Substitutions in a nanobody against 2-iminobutanoate/2-iminopropanoate deaminase

An isoleucine in a loop of the target, 2-iminobutanoate/2-iminopropanoate deaminase, was the most distinctive residue of this site: CDR1, CDR2 and CDR3 of the starting nanobody all met it.

Target sequence: MSSLVRKVISTAKAPAAIGPYSQAVQVDRTVYVSGQVGLDPSSGKLVPGGVVEETKQALTNMGEILKAAGCDFTNVVKTTVLLADMNDFTTVNEIYKQYFKSNFPARAAYQVAALPLGSRVEIEAIAVQGPLSIATL

Starting nanobody: EVQLVESGGGLVQPGRSLTLSCAASGFSVSMNVMGWYRQAPGKQRELVAAIAGDVTFYPDSVKGRFTISRDNAKNSIYLQMNSLRPEDTALYYCAAGPDIRTLKYWGQGTQVTVSS

Computed backbone of the complex, before any changes:
Amino acid sequence: MSSLVRKVISTAKAPAAIGPYSQAVQVDRTVYVSGQVGLDPSSGKLVPGGVVEETKQALTNMGEILKAAGCDFTNVVKTTVLLADMNDFTTVNEIYKQYFKSNFPARAAYQVAALPLGSRVEIEAIAVQGPLSIATL
Amino acid sequence: EVQLVESGGGLVQPGRSLTLSCAASGFSVSMNVMGWYRQAPGKQRELVAAIAGDVTFYPDSVKGRFTISRDNAKNSIYLQMNSLRPEDTALYYCAAGPDIRTLKYWGQGTQVTVSS
């Protein structure tokens, strides 16, 4: 059996991975996307506007990383939504639904003690490169 | 004990250059994420340069004007600031940590003032 190839995914259109991590790592068809926060990749700052704008930016950042891996949101099979405050979940969920429209990923969502940079939300994902067939019953 | 000591700040005229230094003790600059941040009065602290290994990052506001560098023998990092503008006036901090989103150690800062 040949060995599996481990590939680092990187794009300048998402926040640079400065530290001991990658924006995403691919093995075979599976893409492991690092948790995204509401950072503007050009300024390195959290976007203003609180959890609403941070969620939009976090998902925009994820979308750019997915694109660099030859994927889009329909390839995502698992998400984890980390919240600074569980009371924000309804708001985050309404924005989330604008990116994950059908065949929803498996999901965990929970409150944590703290997020990087005082972020209100962080979202990580696992994607599988297509094509993906949708099973009918 | 971890310490970061900045130096090299001062008053400079617009368009001129300045080099900031940060001497580290208690850890190795080569084995950590290092960054330069600045904070103007009444504003939030913002990143202006970061380095980890051979990888650097600059926000668009300073890209092309500021350069971060590292000297492992002196256990120091530097910030070369060219084409300085009045909006670069701030207290400049050296910082270190396990990644750019989780910086744990901060210096006391060195003031840079850009005015005519």

Numbering is sequential along each chain and follows no antibody scheme. The isoleucine, target I18, lay against binder V33, F57 and I100. Binder E46, P59 and D60 met the target loop carrying S42, S43 and K45, while binder R101 reached target P116 and L117. Plausible as they are, all structures and outcomes here were computed, not measured. Each trial made one substitution in the incumbent, the best design so far.

Trial 1. Following P59A in CDR2, the target was predicted to be bound less well than by the starting design. Proline had rested against target S43, whereas the alanine variant could not be placed reliably on the target. Proline's ring restricts the backbone, so local rigidity may have been lost along with the packing.

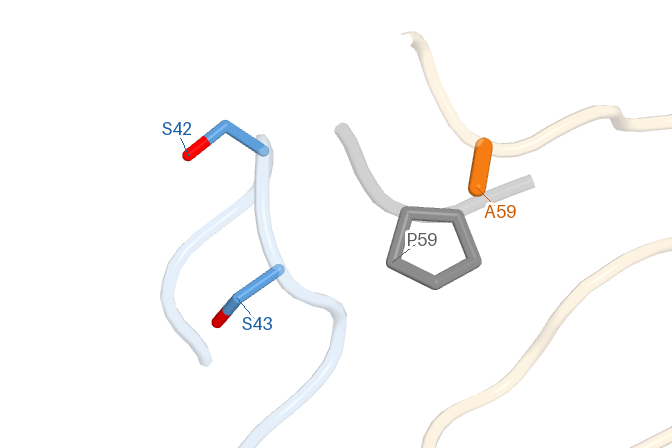
P59A beside target S42 and S43, with the old side chain gray, the new one orange and target residues blue. In every panel, a dashed line is a polar contact in that particular model; the discussion ignores those that don't recur across predictions.

Trial 2. D99S in CDR3 was likely a setback. Aspartate had lain against target Y21, and no dependable model of the serine complex emerged. The smaller, uncharged side chain may have covered the tyrosine less well or supported the loop differently.

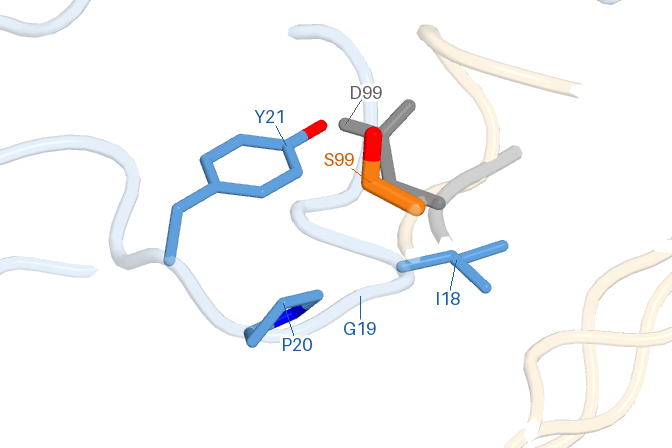
D99S with target I18, G19, P20 and Y21.

Trial 3. The D99M variant lost predicted affinity. Its placement was also uncertain, leaving the fate of the contact with target Y21 unknown. Since neither a small polar residue nor a long hydrophobic one matched aspartate, its charge or particular shape probably mattered.

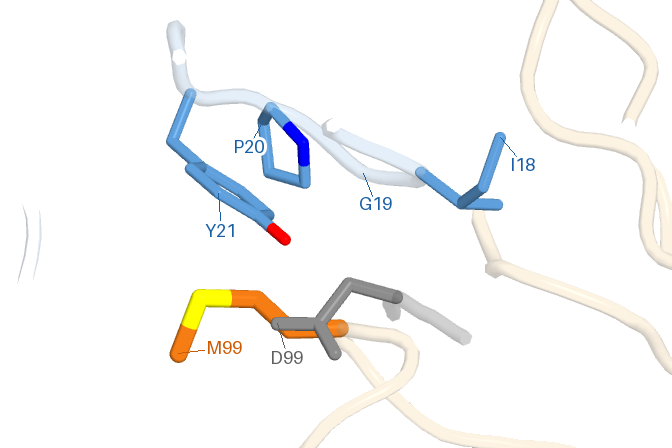
D99M beside the target loop from I18 to Y21.

Trial 4. Once I100V was introduced in CDR3, the modelled interaction persisted essentially unaltered. Both residues packed against target I18 and shared a main-chain hydrogen bond with it. Valine keeps isoleucine's branched, hydrophobic character with one carbon fewer, which apparently sufficed. The starting design remained the incumbent.

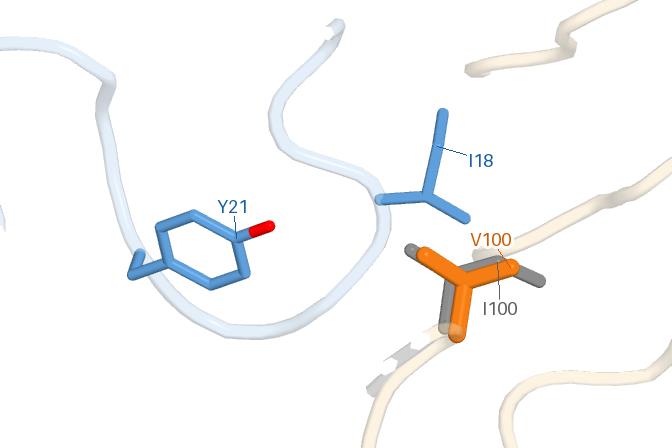
I100V with target I18 and Y21.

Trial 5. Following V55K in CDR2, the target was predicted to be bound far better than by the incumbent. Valine had only grazed target I18, while lysine formed hydrogen bonds to the target backbone at A17, G19 and Y21. A loop with exposed backbone groups plausibly suited a polar neighbour better than a hydrophobic one. V55K was carried forward.

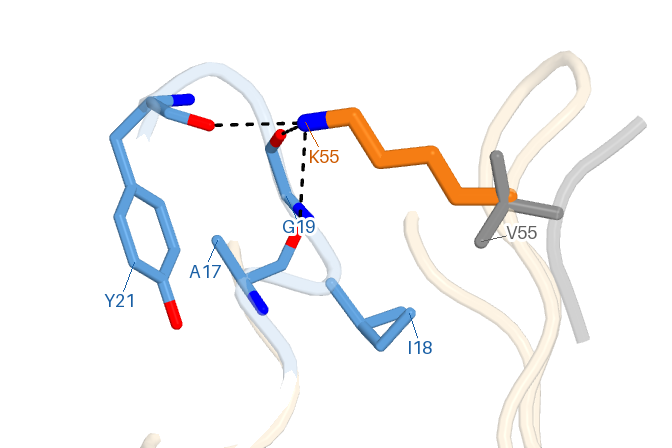
V55K with target A17, I18, G19 and Y21.

Trial 6. F57Q in CDR2 was likely a large setback. In the incumbent, phenylalanine spanned two target loops, touching A16 and I18 on one and S43 and G44 on the other. The glutamine variant gave no trustworthy binding arrangement. A flexible amide was presumably a poor replacement for that broad, flat ring.

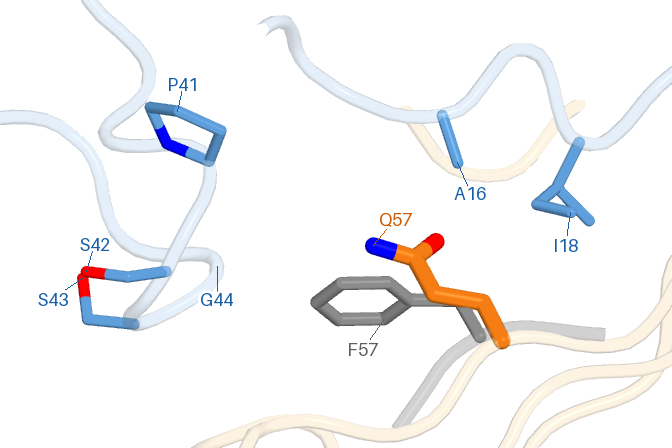
F57Q with target A16, I18 and P41 to G44.

Trial 7. The L103W variant, altered in CDR3, gained predicted affinity. Leucine had made no consistent contact, and tryptophan merely brushed target L117. Elsewhere, binder R101 acquired a salt bridge to target E122, and binder A52 eased away from target I18. The benefit may therefore have been indirect, with the bulky ring helping to position the arginine. L103W joined the incumbent.

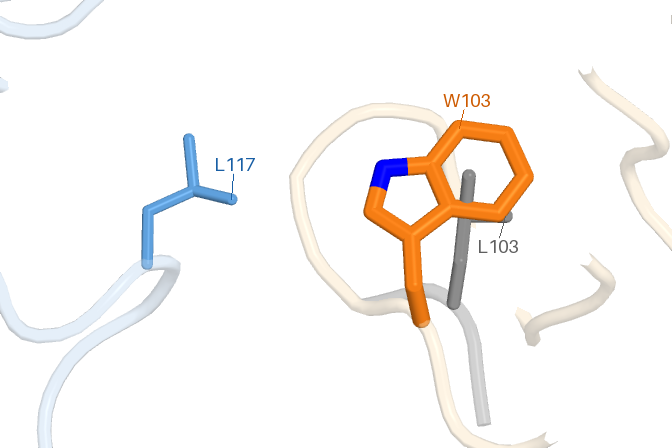
L103W with target L117.

Trial 8. Once R101W was introduced in CDR3, the modelled interaction weakened sharply. Arginine had bonded to the backbone of target G35 and, through its own backbone, to that of L117. It had also packed against target L39, P116 and L117 and paired with E122. Tryptophan formed a hydrogen bond to target Y21 and lay against L39, G44 and L117, but this apparently could not repay the loss of the salt bridge and the earlier hydrogen bonds.

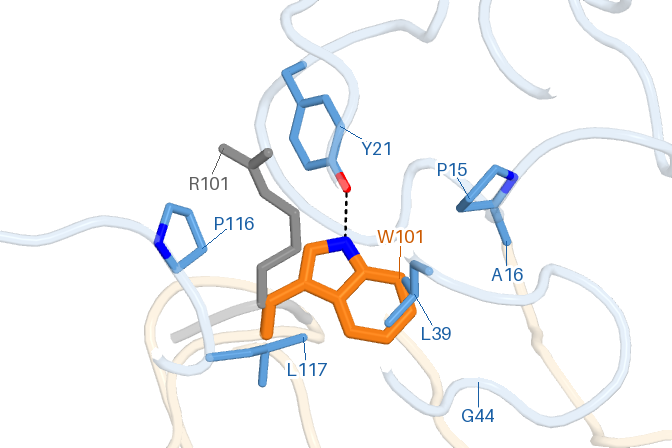
R101W among target residues including Y21, L39, G44, P116 and L117.

Trial 9. Following P98L in CDR3, the target was expected to be bound about as well as by the incumbent. Both residues only skimmed target G19 and P20, suggesting a peripheral position. Binder A52 regained its packing against target I18 without evident benefit, and proline was retained.

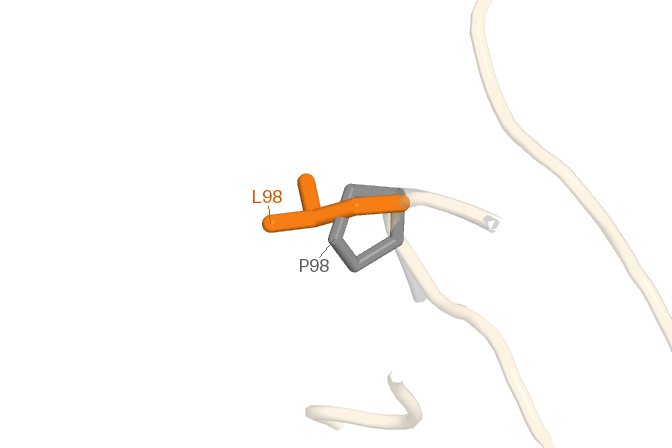
P98L, with no target residue near enough to be drawn.

Trial 10. A50I in CDR2 was likely a major setback. Alanine had made only glancing contact with target I18, and the isoleucine variant could not be positioned with confidence. A light contact need not mean spare room: the larger, branched side chain may have crowded the target or neighbouring binder residues.

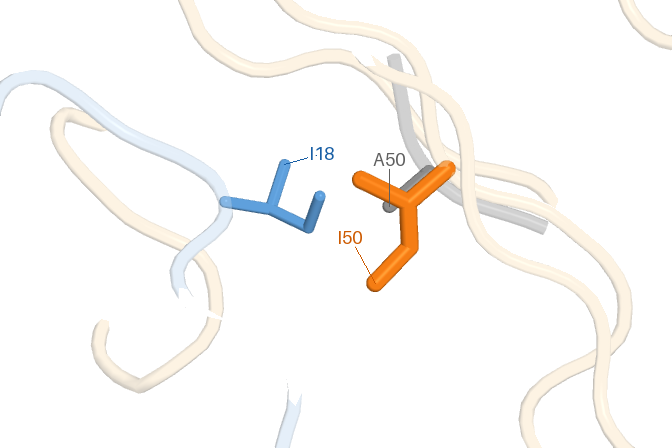
A50I with target I18.

Trial 11. The A52G variant, altered in CDR2, gained predicted affinity. Alanine had lightly touched target I18 and G19, and glycine brushed I18 alone. Binder K55 now packed against target I18 but lost its hydrogen bond to G19, and binder R101 lost its packing against target L39. These mixed changes did not clearly explain the gain, though removing a methyl group may have let CDR2 settle more comfortably. A52G was carried forward.

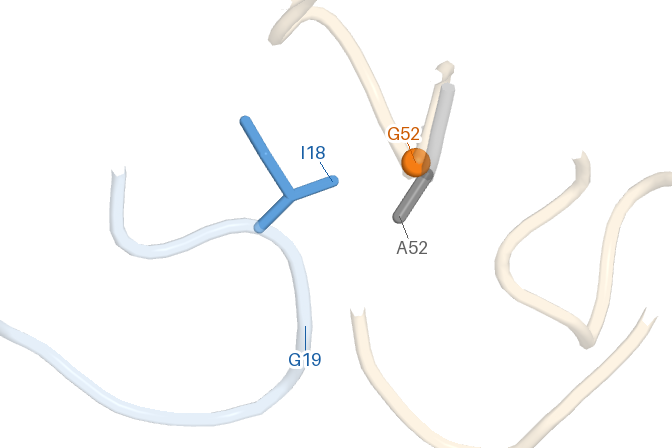
A52G with target I18 and G19.

Trial 12. Once F57N was introduced, the computed interaction weakened. Asparagine preserved phenylalanine's packing against target A16 and I18 but no longer reached G44. The shorter side chain seemed unable to bridge the two target loops.

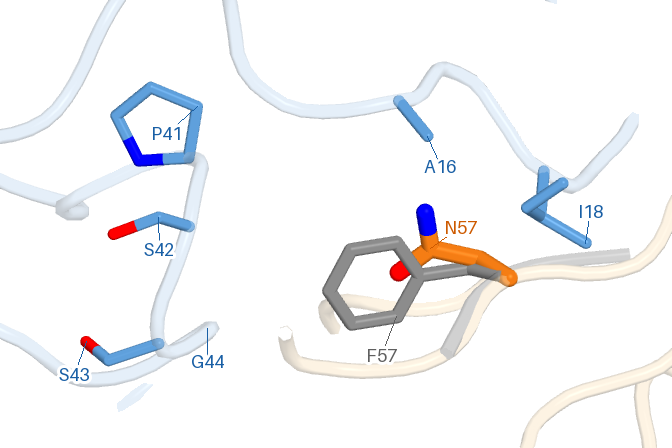
F57N with target A16, I18 and P41 to G44.

Trial 13. Following K55D, the target was predicted to be bound about as well as by the incumbent. Lysine had bonded to the backbone of target A17 and packed against I18, whereas aspartate only grazed them, so the contacts did not explain the tie. In this background, neither positive charge nor lysine's hydrogen bond appeared necessary, and the gain in trial 5 may partly have come from exchanging valine for something polar. The incumbent kept lysine.

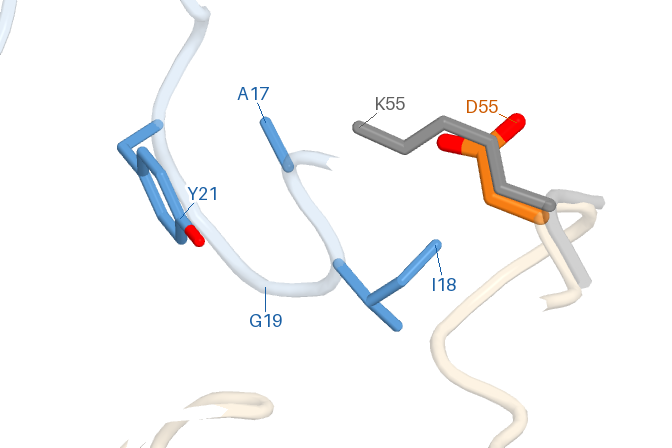
K55D with target A17, I18, G19 and Y21.

Trial 14. F57V was likely a severe setback. Like asparagine, valine maintained contact with target A16 and I18 and lost G44. Hydrophobicity alone thus seemed insufficient. With glutamine, asparagine and valine all falling short, the size and flat shape of the ring offered the simplest explanation.

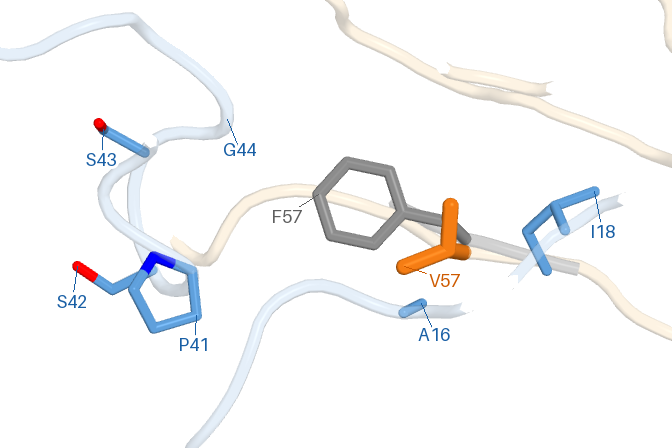
F57V with target A16, I18 and P41 to G44.

Trial 15. The V33F variant, altered in CDR1, lost a great deal of predicted affinity. Valine had packed against target I18, and phenylalanine extended that contact to G19 and P20. Wider contact did not mean a better fit, perhaps because the ring crowded a loop that the other CDRs also had to reach.

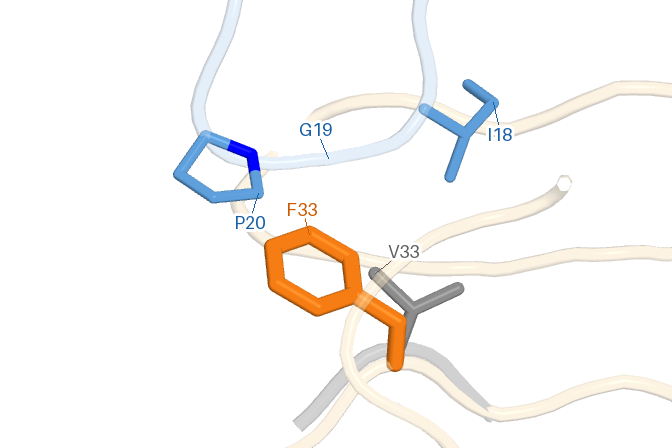
V33F with target I18, G19 and P20.

Trial 16. Once V33T was introduced, the modelled interaction held at about the same strength. Threonine touched target I18 more lightly than valine had and brushed G19, while binder K55 recovered its hydrogen bond to the backbone of target G19. Threonine is polar but shaped much like valine, so size probably mattered more than polarity here. Valine was retained.

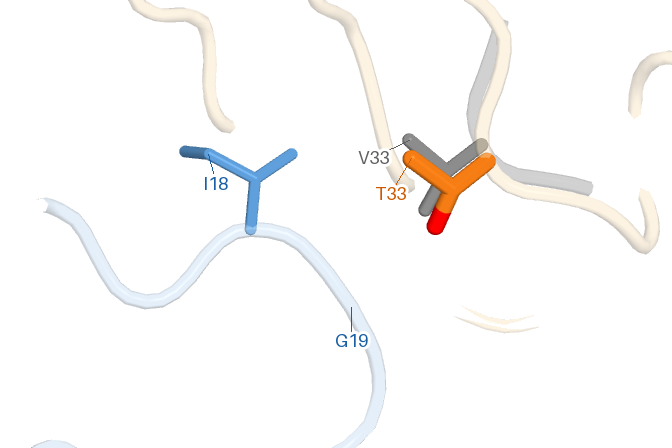
V33T with target I18 and G19.

The best design overall carried A52G, V55K and L103W. It was predicted to bind far better than the starting nanobody, and its interface was modelled with confidence.

Final nanobody: EVQLVESGGGLVQPGRSLTLSCAASGFSVSMNVMGWYRQAPGKQRELVAAIGGDKTFYPDSVKGRFTISRDNAKNSIYLQMNSLRPEDTALYYCAAGPDIRTWKYWGQGTQVTVSS

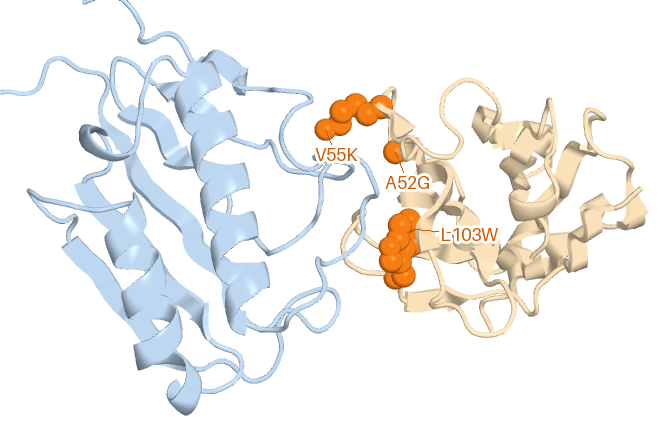
The whole final complex, with the target pale blue, the binder pale orange and the side chains that differ from the start shown as orange spheres.

The predictions favored a binder that surrounded target I18 without crowding it. That meant a compact residue at binder position 33 (valine or threonine), small ones at 50 and 52 (alanine and glycine, respectively), and isoleucine or valine at 100, with its backbone bonded to I18. Position 55 did well with a polar side chain: lysine far surpassed valine, and aspartate later matched lysine. Position 57 called for phenylalanine, whose ring linked target A16 and I18 to G44.

Around that centre, the predictions favored binder P59 against target S43, binder D99 against target Y21, and binder R101 lying on target P116 and L117 and paired with E122, possibly helped by binder W103. Framework E46 formed a salt bridge with target K45 and framework D60 a backbone hydrogen bond with target S42, though neither was varied. The substitutions most to avoid were those that added bulk at binder position 33 or 50, removed the ring at 57, or traded the arginine at 101 for tryptophan.